The binder covered a surface of strands, neighboring loops and a short helical stretch on an AraC-type arabinose-binding/dimerisation domain-containing protein from a Chloroflexota bacterium. All structures and binding outcomes here were predicted by computer, not measured.

Target: MEHEEPKRRQPEERFAGSEHLFDLLASADGLRKEAEPARQGHRQITLFHHGGLSVVLFDFEAGGRLSDHSADGVVAIQTIGGMIDVATREATRELPAGSLLVLEPNVVHEVVARAPSQMLLTVHLRHD

Starting 84-residue minibinder: QKYYLSDNFFNLYDKALSGNPEAVKKFIKESRKALKEAEKKGADKKDVKKAEKKIAELEKAEGVSIFNLILTIFDILFEIFRKR

The two are predicted to dock like this:
């Protein structure tokens, strides 16, 4: 019996229409069940995109890491479940479930999950 | 117009957001393929040049800029295909 990962919804299904409702925990459960191993202890899916705005859901294993990165836009980081640390030049901040951290453009940051965690990342890229 | 980004492109984009070198390389390859298809089907030359420049930047990129470049390339290509 071959191993099959759950199939992600087609682009038309993910981005069509004018209203988009997501069950974040159910979506993260789907990511966790994918057959392909997580890279650096996490899996991610872009839930929504429109005109420079990206909404990305991450599912982390304990110790999972999104190494130093930045975006040329505002980044909002929300912990949906678990516990993540977000390290910037200024500090390392603990973000338990329910936390929201907002970063101005080009702030370099790293995310490390202390426990299995779900993170919603919203990025609004600058245009012009 | 009927230029749709493939399921494979979207899957590779999501995986590339990890920054994993293999995933990023696959995203670059698929992005170039998508862009050639768009150009062949009459995409705006300015949009094509903009995407090509960013893809070339990503191919040379290291470290913290990779994430931003992946997001930027996706945004440009998504808009090219959305306008069709």
């Amino acid at each position: 019996m071959e191993h099959e990962e759950p199939k992600r919804r087609q682009p038309e299904e993910r981005f069509a229409g004018s209203e988009h409702l997501f069950d974040l925990l159910a979506s993260a459960d789907g990511l966790r069940k994918e057959a392909e191993p997580a890279r650096q202890g996490h899996r991610q899916i872009t839930l929504f995109h429109h005109g420079g705005l990206s909404v990305v859901l991450f599912d982390f294993e304990a110790g999972g890491r999104l190494s130093d990165h930045s975006a040329d836009g505002v980044v909002a980081i929300q912990t949906i479940g678990g516990m993540i640390d977000v390290a910037t030049r200024e500090a390392t901040r603990e973000l338990p479930a329910g936390s929201l951290l907002v970063l101005e453009p080009n702030v370099v940051h790293e995310v490390v999950a202390r426990a299995p965690s779900q993170m919603l990342l919203t990025v609004h890229l600058r245009h012009d | 117009q009927k230029y749709y980004l493939s399921d494979n492109f979207f899957n590779l984009y999501d995986k590339a957001l990890s920054g994993n070198p293999e995933a990023v390389k696959k995203f670059i390859k698929e992005s170039r393929k998508a862009l050639k298809e768009a150009e062949k089907k009459g995409a705006d030359k300015k949009d094509v040049k903009k995407a090509e420049k960013k893809i070339a930047e990503l191919e040379k990129a290291e470290g913290v800029s990779i994430f931003n470049l992946i997001l930027t390339i996706f945004d440009i290509l998504f808009e090219i295909f959305r306008k069709r």

The binder engaged through its first and fourth helices. Below, substituted positions belong to the binder and the residues they touch to the target.

## Candidate 1

S to R at position 18 replaced a residue that grazed Q44, and R to K at position 82 one without steady contacts. The candidate came out far behind the starting design in the prediction. R18 formed a salt bridge with E34 but lay near positively charged R43, and the binder shifted, perhaps to accommodate the long side chain.

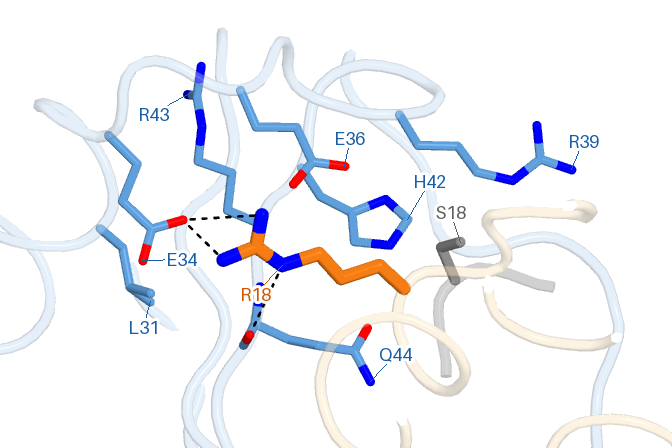
S to R at position 18 near E34, R43 and Q44, with the old side chain gray, the new one orange and target residues blue. In every panel, a dashed line is a polar contact in that particular model; the description keeps to bonds found in a majority of the models.

## Candidate 2

The substitutions were V to N at position 64 (against D68, H69 and V108), D to Q at position 75 (hydrogen-bonded to H49 and G52) and E to L at position 79 (grazing G51). In the prediction, this came out behind. N64 added hydrogen bonds to S70, but Q75 lost both original bonds, possibly the greater cost.

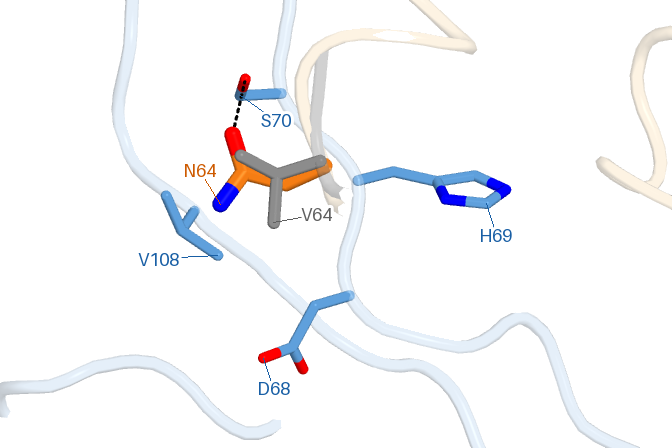
V to N at position 64, beside H69, S70 and V108.

## Candidate 3

N to D at position 20 altered a hydrogen-bond partner of R39, and V to P at position 64 the residue against H69 and V108. The pair came out ahead in the prediction and became the running best. D20 formed a salt bridge with R39, while P64 preserved valine's contacts. Charge pairing or proline's rigidity may have helped.

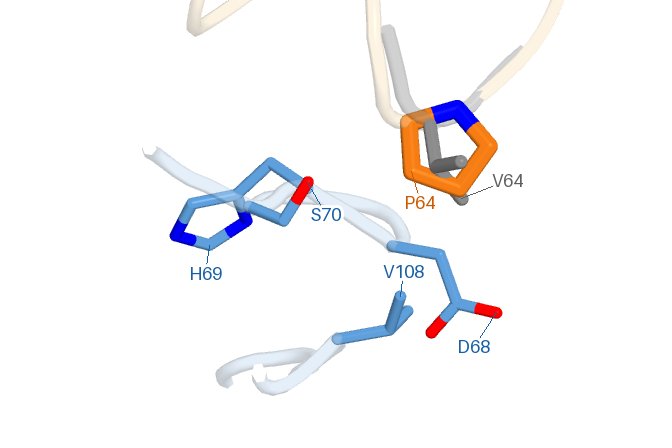
V to P at position 64, beside H69, S70 and V108.

## Candidate 4

K to Q at position 2 changed a residue without steady contacts, and D to R at position 14 one engaging Q44, I45 and T46. The prediction was about level with the running best. Arginine gave up I45 and T46, but a salt bridge to E34 perhaps compensated.

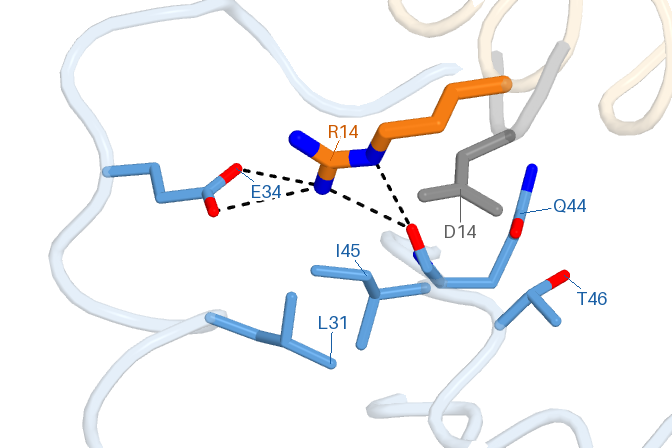
D to R at position 14, near E34, Q44 and T46.

## Candidate 5

S to T at position 18, which grazed H42 and Q44, accompanied F to V at position 74, which rested on H49. This candidate came out behind in the prediction. T18 settled against H42, Q44, F58 and L66, but V74 hardly reached H49, suggesting that the lost ring mattered.

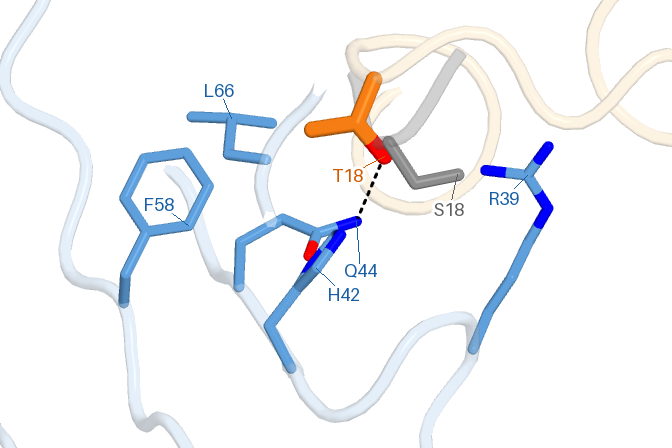
S to T at position 18, among H42, Q44, F58 and L66.

## Candidate 6

The substitutions were L to Q at position 5 (grazing P11), P to L at position 64 (against H69) and L to W at position 71 (against V123 and L125). Together they came out far behind in the prediction. W71 added contacts with A71 and L121, but L64 lost H69 and its backbone bond to S70. Bulk may have disturbed the helix's seating.

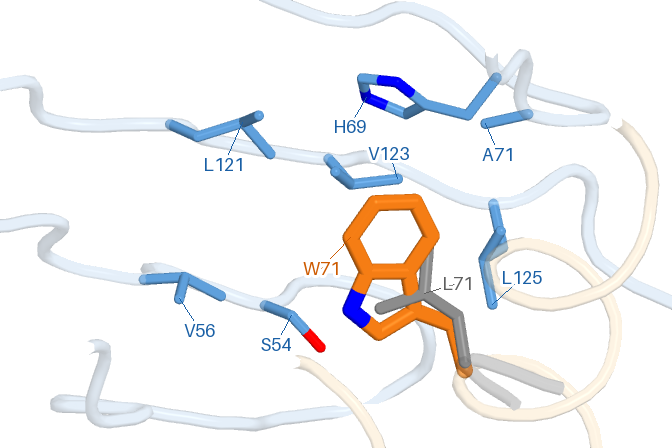
L to W at position 71, near L121, V123 and L125.

## Candidate 7

D to F at position 7 (grazing R8) joined L to M at position 17 (against V56) and at position 71 (against V123 and L125). The prediction put the result far behind. F7 lay on Q10 and P11, and M71 kept leucine's partners, but the binder moved and M17 lost V56, possibly an important hydrophobic anchor.

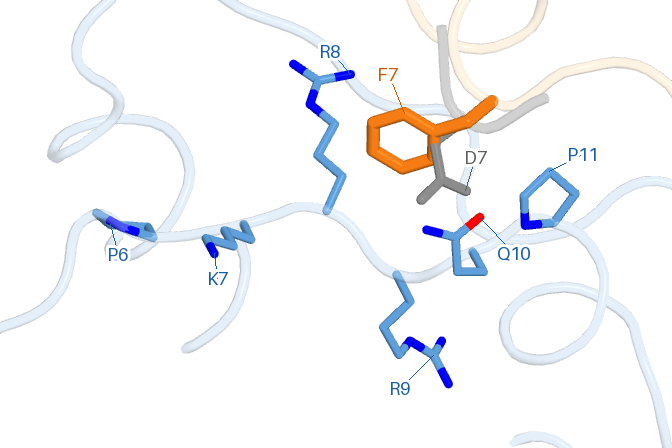
D to F at position 7, near Q10 and P11.

## Candidate 8

L to G at position 5 removed a faint contact with P11, and D to A at position 14 changed the residue hydrogen-bonded to Q44 and T46. This pair came out far behind in the prediction. Alanine touched Q44 and I45 without those bonds, which may explain why the binder shifted.

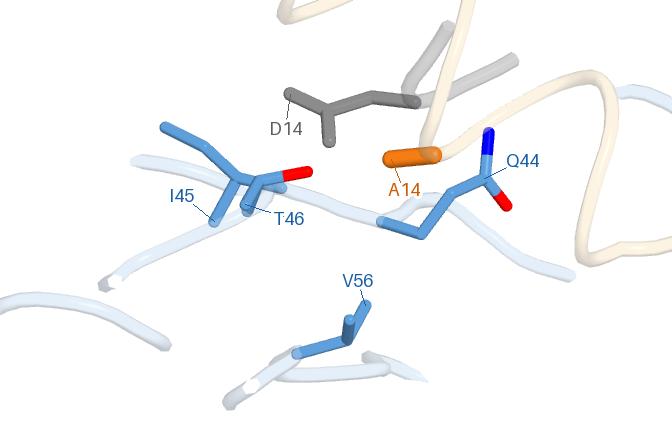
D to A at position 14, near Q44, I45 and T46.

## Candidate 9

The substitutions were Y to L at position 13 (against T46), F to I at position 67 (against H69 and L121) and D to L at position 75 (bonded to H49 and G52). The candidate came out far behind in the prediction. No reliable binding arrangement emerged, so contacts could not explain the result.

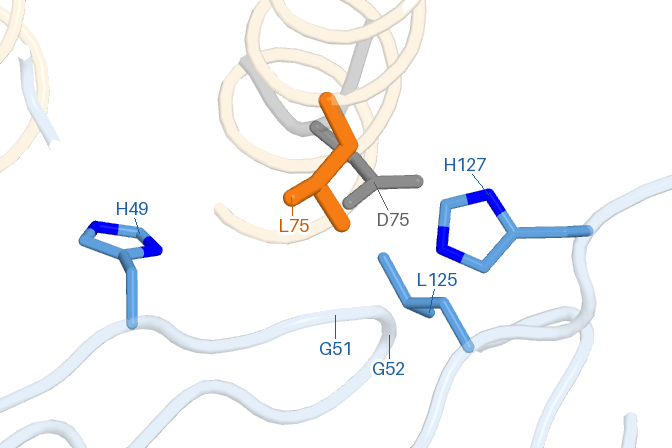
D to L at position 75, near H49 and G52.

## Candidate 10

Three aromatic residues changed: F to L at position 67 (against H69 and L121), F to Y at position 74 (on H49) and F to M at position 78 (on F15 and H49). In the prediction they came out far behind. Y74 and M78 kept their partners, whereas L67 lost L121, perhaps leaving a hydrophobic patch underfilled.

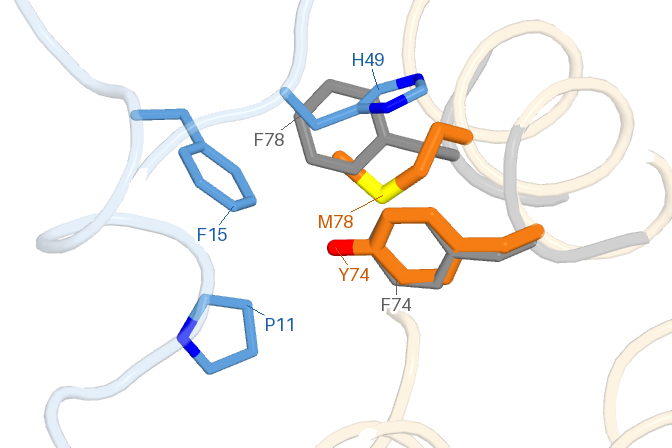
F to M at position 78 and F to Y at position 74, near F15 and H49.

## Candidate 11

F to K at position 10 replaced a ring against F15, and N to D at position 11 a residue without steady contacts. The predicted standing hardly changed. K10 lay along P11, R14 and F15, its hydrocarbon stem perhaps standing in for the ring, and D11 paired with target R14.

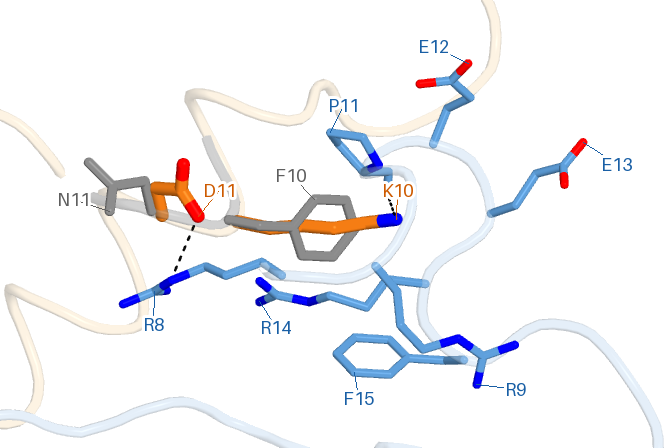
F to K at position 10 and N to D at position 11, near P11, R14 and F15.

## Candidate 12

F to I at position 10 (against F15) accompanied D to E at position 14 (bonded to Q44 and T46). The candidate came out roughly even in the prediction. I10 touched P11 instead, while E14 kept aspartate's bonds and reached target R8 and R14. The longer acid apparently served the same purpose.

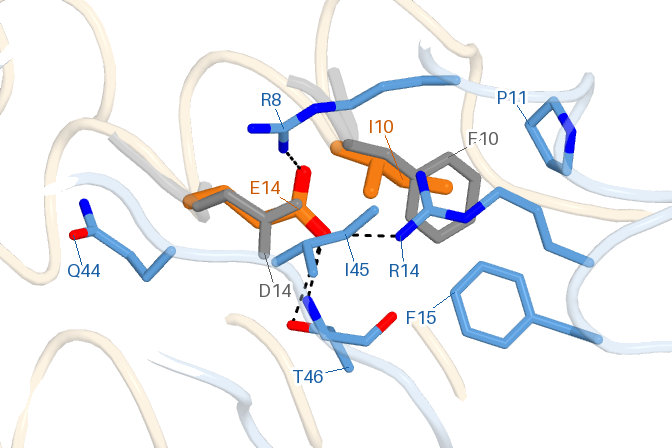
D to E at position 14 and F to I at position 10, near R8, P11, R14 and T46.

## Candidate 13

The substitutions were K to I at position 2 (no steady contacts), F to M at position 67 (against H69 and L121) and L to G at position 71 (against V123 and L125). The prediction left this candidate far behind, with no dependable placement. Glycine removes a hydrophobic side chain and destabilizes helices, a plausible contributor.

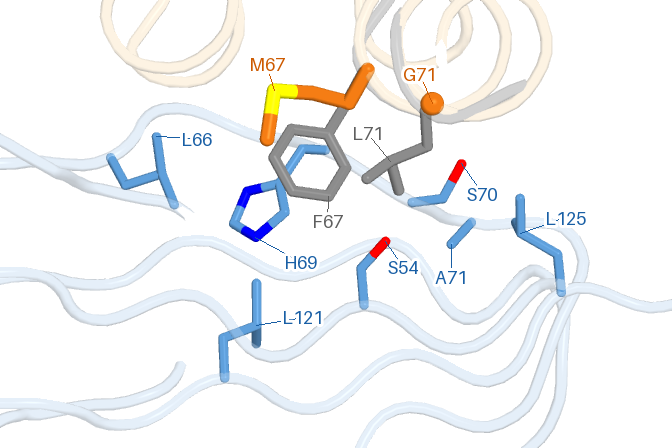
F to M at position 67 and L to G at position 71, laid onto the earlier pose near H69, L121 and L125.

## Candidate 14

K to M at position 15 changed a salt-bridge partner of E36, and P to G at position 64 the residue against D68, H69 and V108. These came out behind in the prediction. M15 only brushed E36, and G64 retained just the backbone bond to S70. Either loss could have been responsible.

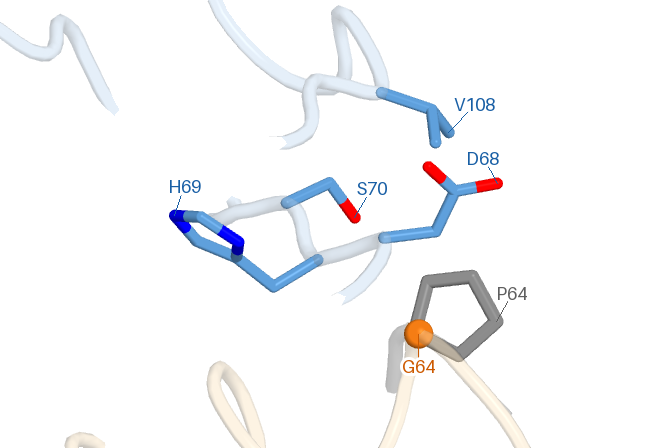
P to G at position 64, near H69, S70 and V108.

## Candidate 15

The substitutions were Y to R at position 4 (no steady contacts), L to R at position 17 (against V56) and N to E at position 68 (bonded to S70 and D72). The trio came out far behind in the prediction. R4 paired with E12 and R17 bonded to Q44 and T46, but R17 left V56 and E68 lost both hydrogen bonds. Charges probably suited these last two sites poorly.

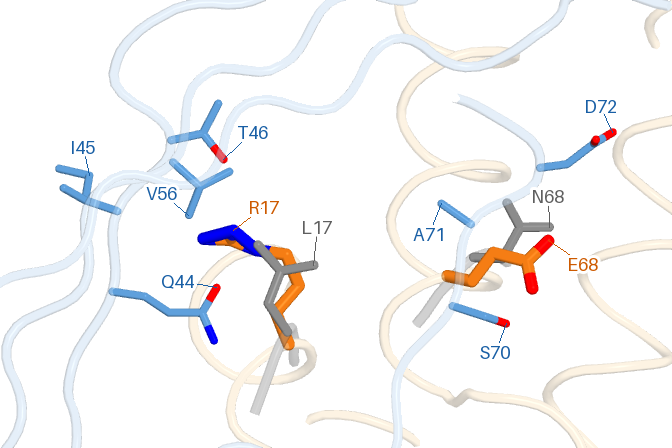
L to R at position 17 and N to E at position 68, near Q44, V56, S70 and D72.

## Candidate 16

Y to N at position 4 and L to N at position 5, both scarcely in contact, joined D to Q at position 75, bonded to H49 and G52. The candidate came out behind in the prediction. Q75 rested on H49 but bonded to G51 instead. As in candidate 2, glutamine may have been too long to preserve the H49 bond.

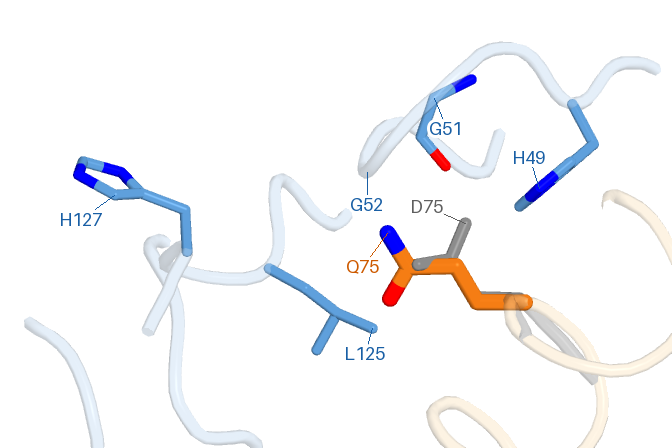
D to Q at position 75, near H49 and G51.

## Candidate 17

The substitutions were F to Y at position 10 (against F15), Y to H at position 13 (against T46) and D to S at position 75 (bonded to H49 and G52). This combination came out ahead in the prediction, becoming the running best. Y10 covered P11 and F15, H13 hydrogen-bonded to T46, S75 kept the H49 bond, and binder E79 gained one to G51. Better polar pairing may have helped, though no substitution was isolated.

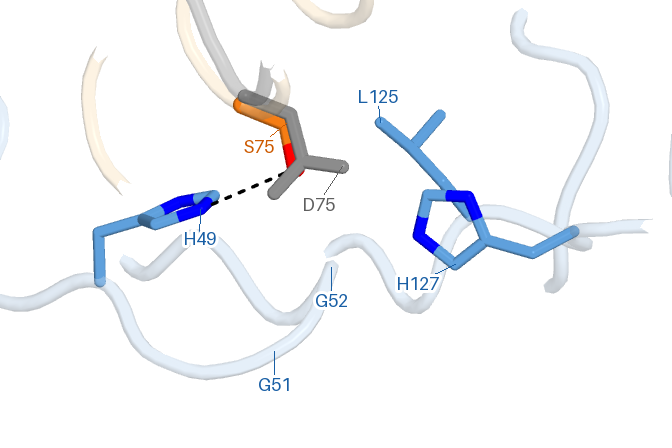
D to S at position 75, near H49 and G52.

## What the predictions favor

Candidate 17 was the overall best, far ahead of the start in the prediction. It carried Y10, H13, D20, P64 and S75.

Final sequence: QKYYLSDNFYNLHDKALSGDPEAVKKFIKESRKALKEAEKKGADKKDVKKAEKKIAELEKAEGPSIFNLILTIFSILFEIFRKR

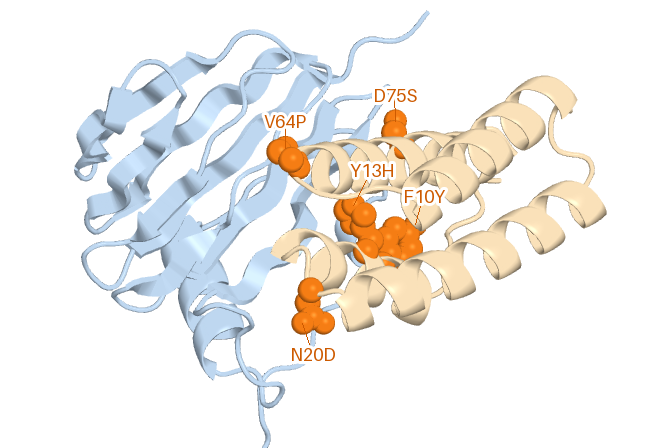
The final complex, with the target pale blue, the binder pale orange and side chains differing from the start as orange spheres.

Because substitutions came in groups, preferences at single positions remain inferences. Along the first helix and following loop, the predictions favor hydrogen bonding at position 14 near Q44 and T46, leucine at 17 against V56, and complementary charges at 15 and 20 facing E36 and R39. The best design also placed histidine at 13 beside T46, while position 10 tolerated varied side chains.

On the fourth helix, they favor proline at 64, asparagine at 68 and a short polar residue at 75 bonded to H49. Hydrophobic contact rests on phenylalanine at 67 against H69 and L121, leucine at 71 against V123 and L125, and phenylalanines at 74 and 78 around H49. The predictions argue against shrinking or greatly enlarging these hydrophobic residues, introducing arginine at 17 or 18, or placing alanine at 14.